Antibody substitutions at the surface of ribosomal protein uS17

The binder, an antibody Fv, covers the N-terminal tail of small ribosomal subunit protein uS17 from Bifidobacterium adolescentis, together with a neighbouring patch of strands and loops. The light chain lies along the tail, while the heavy chain reaches across the patch, where charged and nonpolar side chains mingle. All structures and binding effects here are computed rather than measured, and they may be mistaken.

Target sequence: MAEERNFRKVRRGYVVSDKMDKTISVELEQRSTHPLYGKVVRSTRTVKVHDEHNEAHIGDLVSIMETRPLSKTKRWRLDSIIERAK

Starting binder: VH: QVQLQETGGGLVQPGGSMKISCVTSGFTFSTYSMSWVRQSPGKGLEWVAEIQDKYDGYTTYYAPSVKGRFTVSRDDSQNMVYLQMNNLRAEDTGIYYCAQNRNRDYSLQYWGQGTTVTVSS VL: DIVLTQTPLTLPVSPGQRATISCRASQSVVKDGMTLLNWYQQKPGQPPKLLVHADFILASGVPARFSGSGSGTDFTLTIHPVEPEDFATYYCQQTFAIVLTFGGGTKLEIK

Backbone model:
Amino acid sequence: MAEERNFRKVRRGYVVSDKMDKTISVELEQRSTHPLYGKVVRSTRTVKVHDEHNEAHIGDLVSIMETRPLSKTKRWRLDSIIERAK
Amino acid sequence: QVQLQETGGGLVQPGGSMKISCVTSGFTFSTYSMSWVRQSPGKGLEWVAEIQDKYDGYTTYYAPSVKGRFTVSRDDSQNMVYLQMNNLRAEDTGIYYCAQNRNRDYSLQYWGQGTTVTVSS
Amino acid sequence: DIVLTQTPLTLPVSPGQRATISCRASQSVVKDGMTLLNWYQQKPGQPPKLLVHADFILASGVPARFSGSGSGTDFTLTIHPVEPEDFATYYCQQTFAIVLTFGGGTKLEIK
Repeated sequence: MAEERNFRKVRRGYVVSDKMDKTISVELEQRSTHPLYGKVVRSTRTVKVHDEHNEAHIGDLVSIMETRPLSKTKRWRLDSIIERAK
Repeated sequence: QVQLQETGGGLVQPGGSMKISCVTSGFTFSTYSMSWVRQSPGKGLEWVAEIQDKYDGYTTYYAPSVKGRFTVSRDDSQNMVYLQMNNLRAEDTGIYYCAQNRNRDYSLQYWGQGTTVTVSS
Repeated sequence: DIVLTQTPLTLPVSPGQRATISCRASQSVVKDGMTLLNWYQQKPGQPPKLLVHADFILASGVPARFSGSGSGTDFTLTIHPVEPEDFATYYCQQTFAIVLTFGGGTKLEIK
């Protein structure tokens, strides 16, 4: 059997912080099914995202890609800006 | 306006060495994997080597036919990818293309015009 | 290595007709629901051009008369209607494995 490639995970979310050089914080929605009630439960988490050129700003909707760890907490990079904040 | 341009091809004797280069522009080079693909009349298209972007640690992959003889490298500051070819054989003859891998699926979305490598006595 | 077998080797068609090109993989090229089978067009003296990438999605600027389809190990590129600029050689390629491989090519010729 041929050895498989690994593919990057891609997520979308809104930028919630752009204060750091080359780093933004992006809020991701997580969905799960409640084990007892069976309905969808939504929660959020915030991830640190590498933004090499400081392109993204608070309120932007962005696409991000999983990377190898860039630091202890930074495991994502900016893929594209889907929609700028209004 | 993505552009890829290969250079450095030519005639080389069997057992010899050659380094070919590809200069790129029009995209953020450091965020894409890059591949070398060769083509010959007898063998069609053959993917040869790949170097992944800095966010995947510049990992390299090689086709079995060239592993141990060829080395792919890149210089993100100059937007260049290189292929060092050692111990060349007649079957290495062909047109060598550099190409940009798509990030999602690694298909080859932009290609250069190619540079010809001829391995002959 | 994953072997991709294309048929036919040569496909004569007239402009306006439907062309159907097959690619058969030696193993499945599906990972996590994503079908990693791509198609390229190549005209003489030019590099290949990406037509169809994963999940049968057309590359940017490729006209809707091109379509990819298939499942498991059997894949098809369809051109309908064939236009004069479509006479070229077509290659399938998989990106499922670390070692990327191409099919042997199918030459679409004017009848």

Binder residues carry the prefix H: (heavy chain) or L: (light chain), and target residues carry none. Numbering is sequential along each chain and follows no antibody scheme. Each variant is made from, and compared with, the reference: the best design so far, initially the starting binder.

1. The first variant combines H:T31->R and L:T95->S. The backbone of H:T31, in CDR-H1, hydrogen-bonds to R77, while L:T95, in CDR-L3, only grazes R5 and F7. This variant is predicted to bind more tightly and becomes the reference. H:R31 forms a salt bridge with E55, packs against L78 and hydrogen-bonds to the D79 backbone. L:S95 remains peripheral, so the arginine's reach toward an acidic residue is the likelier explanation.

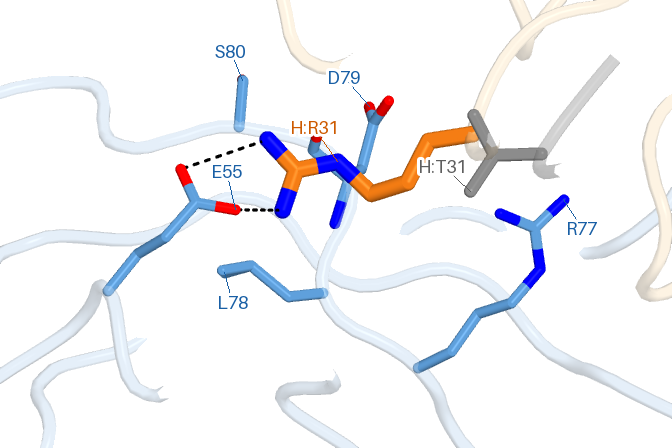
H:T31->R near E55, R77, L78 and D79, with the old side chain gray, the new one orange and target residues blue. These views use one predicted model apiece and draw its polar contacts as dashes; the discussion ignores those that don't recur across predictions.

2. H:T28->Y replaces a hydrogen bond partner of E55, and H:K54->W replaces a CDR-H2 lysine paired with E52. There is reason to expect stronger binding, and both substitutions are carried forward. H:Y28 rests against H53, while H:W54 packs on L70 and hydrogen-bonds through its backbone to R68. H:R104 also gains a hydrogen bond to S63. Covering nonpolar surface may repay the loss of the salt bridge.

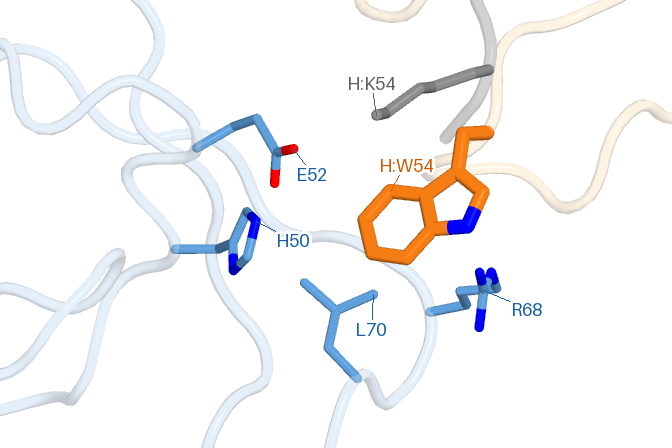
H:K54->W beside H50, E52, R68 and L70.

3. H:Y55->R changes a ring that lies against H50, T67, L70 and R77. H:R104->Y changes a CDR-H3 arginine that touches V10 and M65 and bonds to S63 and D79. On this prediction, the pair would make binding much weaker, and the reference stands. No reliable bound arrangement emerges, so any explanation is tentative: the variant may bring positive charge close to R77 while withdrawing it from D79.

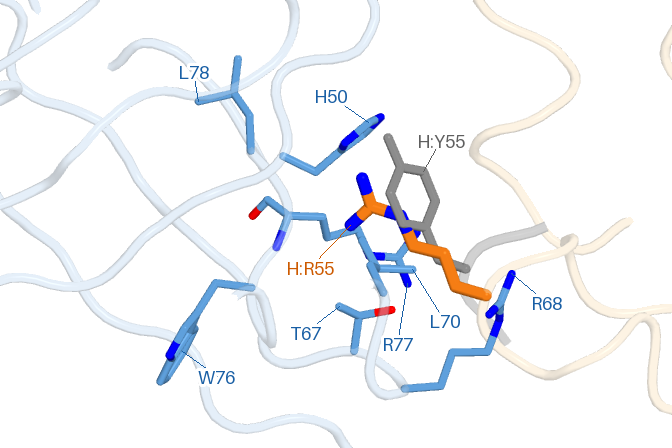
H:Y55->R overlaid on the reference pose, near H50, T67, R68, L70 and R77.

4. H:Y28->T and L:S95->T restore two starting residues, replacing the ring on H53 and the serine at the edge of R5 and F7. Predicted binding holds steady, and the reference is kept. H:T28 makes no lasting contact, and L:T95 stays marginal. This suggests that the earlier gains come mainly from H:R31 and H:W54.

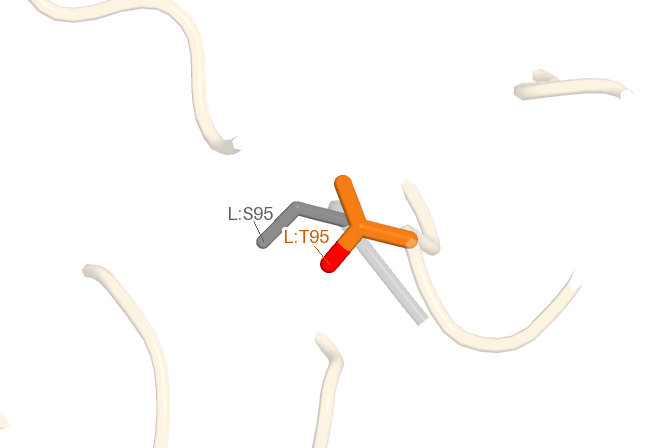
L:S95->T, with no target residue close enough to be drawn.

5. H:R31->T removes the arginine paired with E55, and H:R104->Y removes the one paired with D79. This variant is predicted to bind far less tightly and is set aside. H:T31 keeps the backbone bond to R77, but H:Y104 retains only packing on V10. Losing both charge pairs is a plausible cause, although their shares cannot be separated.

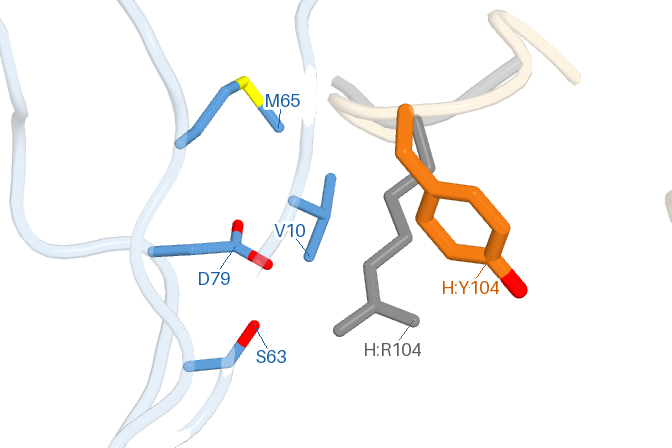
H:R104->Y beside V10, S63, M65 and D79.

6. H:Y106->A shortens a side chain lying on R5 and F7. L:I98->L reshapes a residue that packs against E3 and R5 and bonds to both through its backbone. Weaker binding is expected, so neither is kept. H:A106 still touches R5 and F7, and L:L98 keeps its backbone bonds but no longer packs on R5. A looser fit around the tail may be responsible.

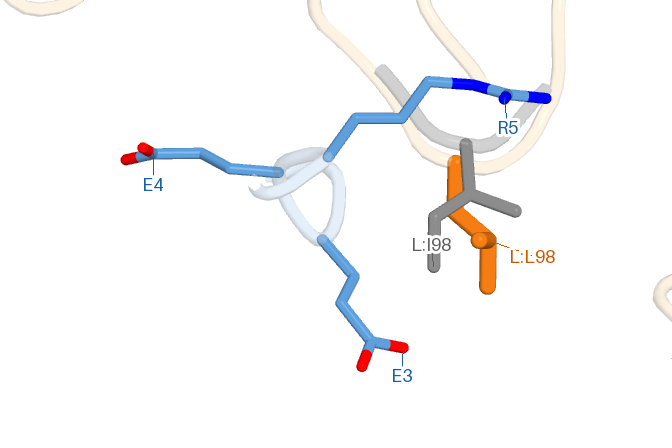
L:I98->L beside E3, E4 and R5.

7. H:Y55->F removes the hydroxyl from the ring against H50, T67, L70 and R77, and H:Y106->K replaces the ring on R5 and F7. On this prediction, binding would be little different, and the reference stays. H:F55 preserves the packing, while H:K106 only brushes the tail. The hydroxyl at H:55 and the ring at H:106 both appear dispensable. H:R104 loses its bonds to S63 and D79, so these are not always essential.

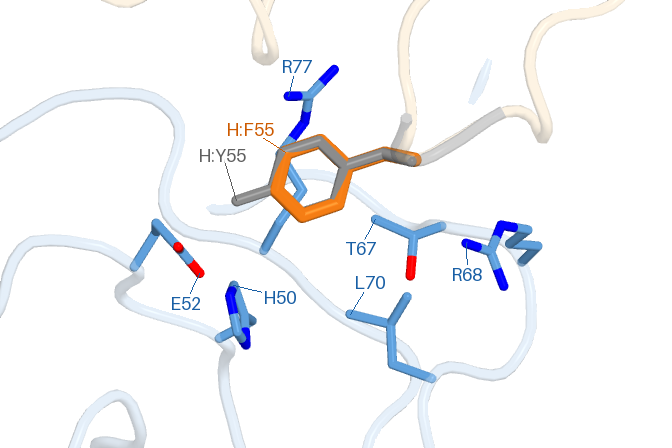
H:Y55->F among H50, T67, R68, L70 and R77.

8. H:Y55->W enlarges that same CDR-H2 ring. L:F96->R replaces a residue that packs on E4 and shares a backbone hydrogen bond with R5. Predicted binding is much lower, and the variant is dropped. L:R96 gains a salt bridge with E4, but H:W55 loses contact with T67, and H:R104 lets go of S63 and D79. The larger ring may fit poorly, though either substitution could be responsible.

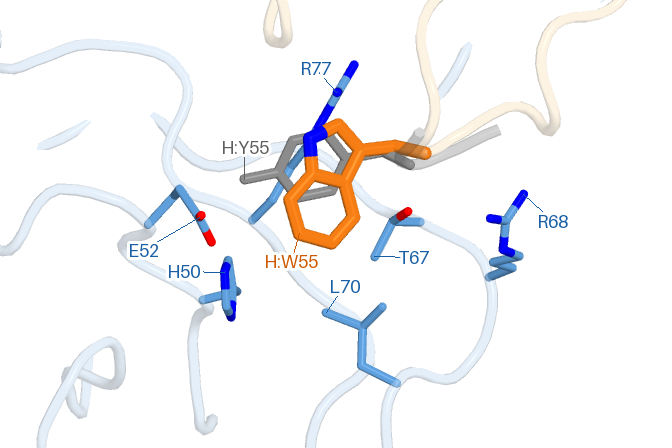
H:Y55->W among H50, T67, R68, L70 and R77.

9. H:Y55->W now accompanies H:Q52->W, which replaces a glutamine that scarcely reaches R5. This variant is predicted to bind far less tightly and is not kept. H:W55 retains the tyrosine's contacts, and H:W52 only skims R5, N6 and R8, so the contacts do not explain the result. The shared H:W55 is a suspect, but it is never tested alone.

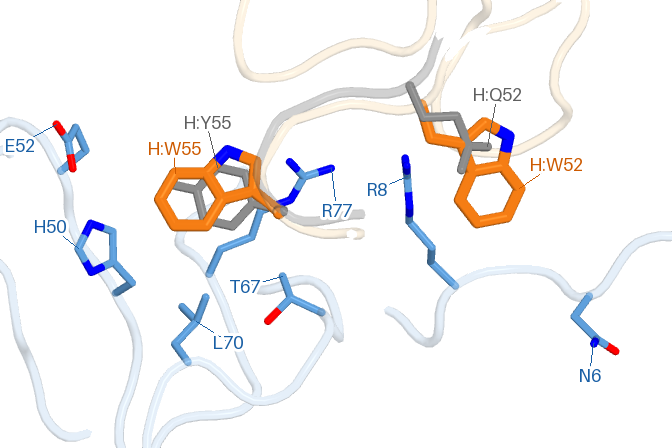
H:Y55->W and H:Q52->W near N6, R8, H50, T67, L70 and R77.

10. L:K31->A removes a CDR-L1 lysine that pairs with E4, bonds to the R5 backbone and touches F7. L:A97->E changes a small residue whose backbone bonds to R5. There is reason to expect much weaker binding, and the reference is retained. L:A31 keeps only the F7 contact, and L:E97 adds none. Removing positive charge and adding negative charge probably suits the neighbourhood of E3 and E4 poorly.

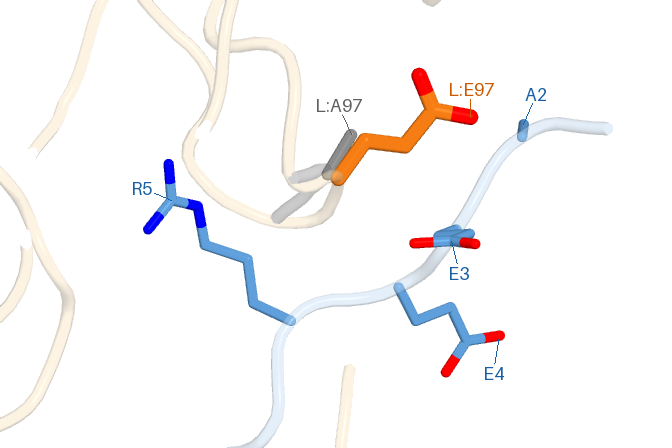
L:A97->E beside A2, E3, E4 and R5.

11. H:Y55->E replaces the ring against H50, T67, L70 and R77, while H:D56->W replaces an aspartate paired with R8 and R77. On this prediction, binding would weaken, so the reference stands. H:E55 takes over the salt bridges and bonds to T67 and the R68 backbone, and H:W56 lies on N6 and R8. The new polar contacts may not make up for lost ring packing on H50 and L70.

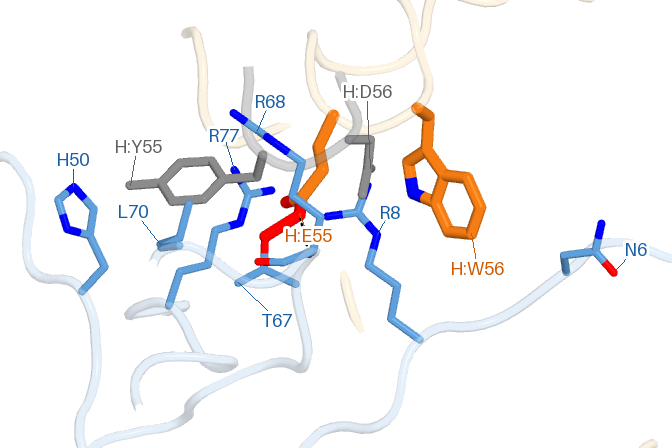
H:Y55->E and H:D56->W near N6, R8, H50, T67, R68, L70 and R77.

12. H:D56->G removes the carboxylate that pairs with R8 and R77, and H:Y106->L replaces the ring on R5 and F7. Computed binding is roughly unchanged, and the reference is kept. H:G56 makes only glancing contact, whereas H:L106 maintains the packing. The salt bridges of H:D56 seem to contribute little overall, perhaps because water competes well for these charges.

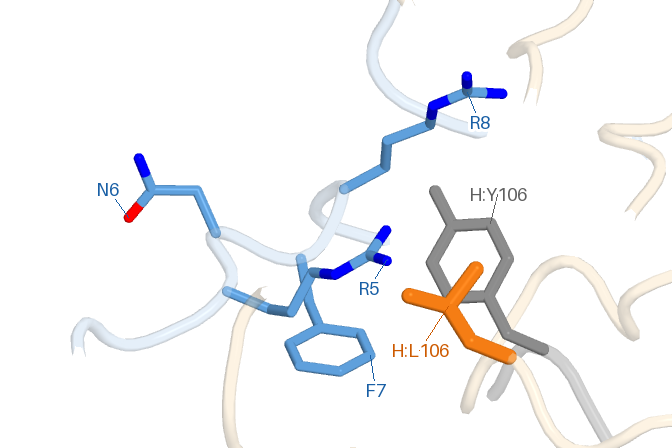
H:Y106->L beside R5, N6, F7 and R8.

13. H:R104->N shortens and neutralizes the side chain spanning V10, S63, M65 and D79. L:A97->D puts an acid where the backbone bonds to R5. This variant is predicted to bind far less tightly and is set aside. Its placement on the target is too uncertain to assign contacts. Lost reach at H:104 or a poor fit at L:97 could each contribute.

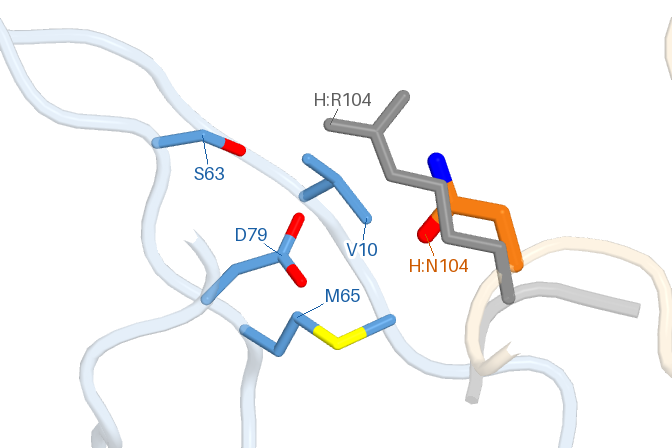
H:R104->N near V10, S63, M65 and D79.

14. H:D53->S removes a salt bridge with R77, and H:G57->S adds a side chain where glycine just reaches R68. Stronger binding is expected, and this variant becomes the reference. H:S53 has little contact with R77, while H:S57 hydrogen-bonds to R68. The new bond may help, or the aspartate may have cost more to shield from water than its salt bridge returned.

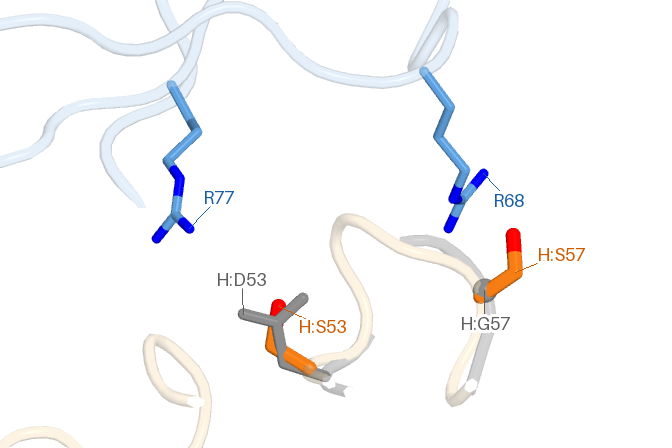
H:D53->S and H:G57->S beside R68 and R77.

15. L:A97->W and L:L100->Y enlarge two CDR-L3 residues, the first bonded to R5 through its backbone and the second packed against it. On this prediction, binding would be much weaker, and neither is kept. L:W97 lies on A2, E3 and E4, and L:Y100 bonds to R5. However, L:Q27 loses its bond to A2, and L:K31 its bonds to R5 and N6. The added bulk probably displaces the tail.

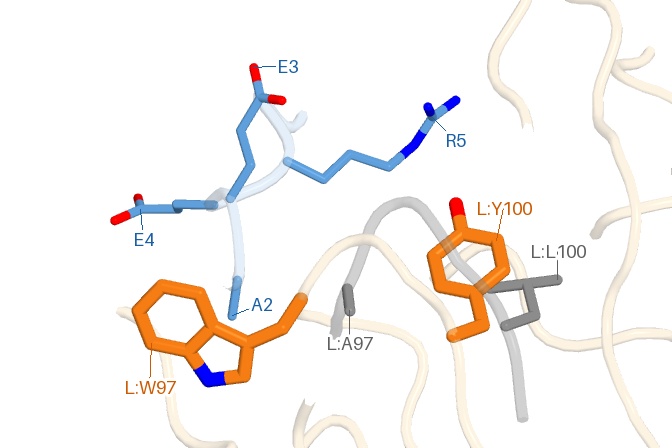
L:A97->W and L:L100->Y beside A2, E3, E4 and R5.

16. H:S57->D replaces the serine bonded to R68, and H:N103->P replaces an asparagine resting on M65. Predicted binding stays level, so the reference is unchanged. H:D57 forms a salt bridge with R68, and H:P103 still packs on M65. Both sites seem tolerant, with no evident reward for the extra charge pair.

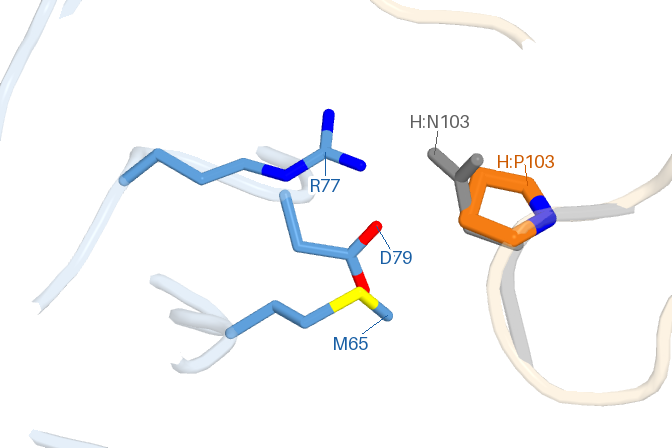
H:N103->P near M65, R77 and D79.

17. H:Y28->A removes the ring on H53, and H:S57->G removes the hydroxyl bonded to R68. This variant is predicted to bind about as tightly as the reference, which is retained. Both contacts fade, while H:Y55 regains a backbone bond with R68. Since H:S57 appears dispensable, H:D53->S is the likelier source of the gain in variant 14.

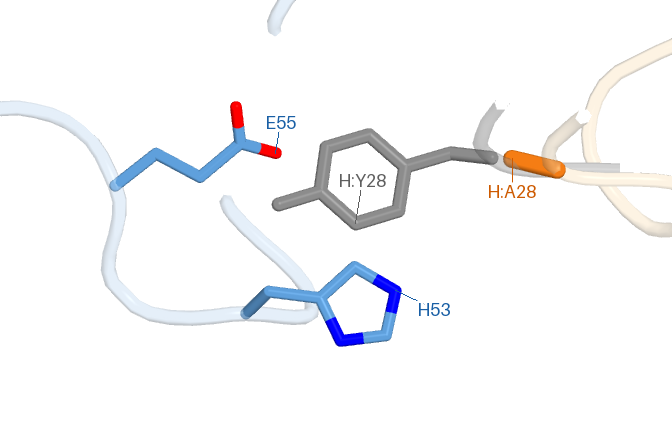
H:Y28->A near H53 and E55.

18. H:N103->R replaces the asparagine on M65, and H:R104->M replaces the arginine contacting V10, S63 and D79, in effect moving the charge by one position. There is reason to expect weaker binding, and the reference stands. H:R103 takes up the salt bridge with D79 but comes close to R77. H:M104 packs on V10 and M65 without bonding to S63. Repulsion from R77 may offset the relocated charge pair.

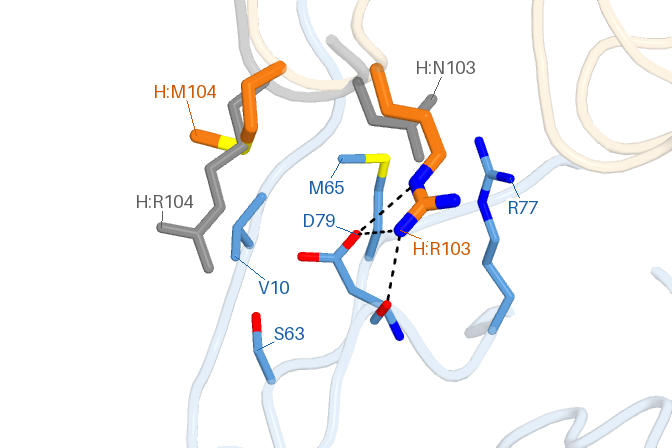
H:N103->R and H:R104->M near V10, S63, M65, R77 and D79.

The best design overall is variant 14, which is predicted to bind far more tightly than the starting binder. It carries H:T28->Y, H:T31->R, H:D53->S, H:K54->W, H:G57->S and L:T95->S.

Final binder: VH: QVQLQETGGGLVQPGGSMKISCVTSGFYFSRYSMSWVRQSPGKGLEWVAEIQSWYDSYTTYYAPSVKGRFTVSRDDSQNMVYLQMNNLRAEDTGIYYCAQNRNRDYSLQYWGQGTTVTVSS VL: DIVLTQTPLTLPVSPGQRATISCRASQSVVKDGMTLLNWYQQKPGQPPKLLVHADFILASGVPARFSGSGSGTDFTLTIHPVEPEDFATYYCQQSFAIVLTFGGGTKLEIK

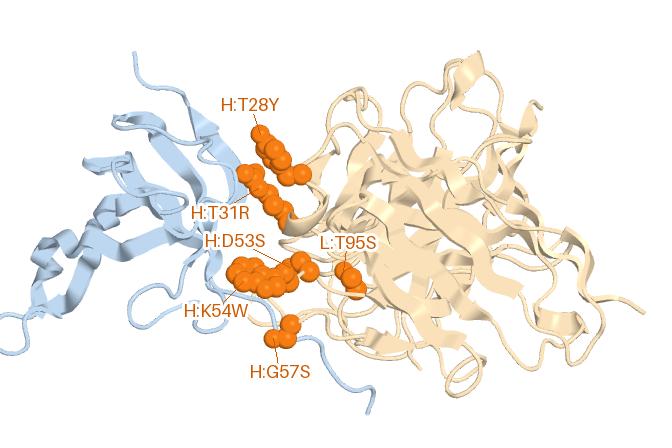
The final complex, with the target pale blue, the binder pale orange and side chains that differ from the start shown as orange spheres.

Because substitutions come in pairs, conclusions about single positions remain inferences. On the folded surface, the predictions favor arginine at H:31 facing E55, and arginine at H:104 reaching across V10 toward S63 and D79. They favor tryptophan at H:54 against L70, and tyrosine or phenylalanine at H:55 against H50, T67, L70 and R77. A small neutral residue appears to suit H:53. Along the tail, they favor keeping lysine at L:31 beside E4, alanine at L:97, and the close fit of L:F96, L:I98 and L:L100. H:28, H:57 and L:95 appear tolerant, and H:106 accepts leucine or lysine.

The predictions argue against tryptophan or charged residues at H:55, acids or bulk at L:97, and any tested replacement of H:R104. They also caution against adding salt bridges for their own sake: charge appears useful here only where it preserves the surrounding packing and backbone bonds.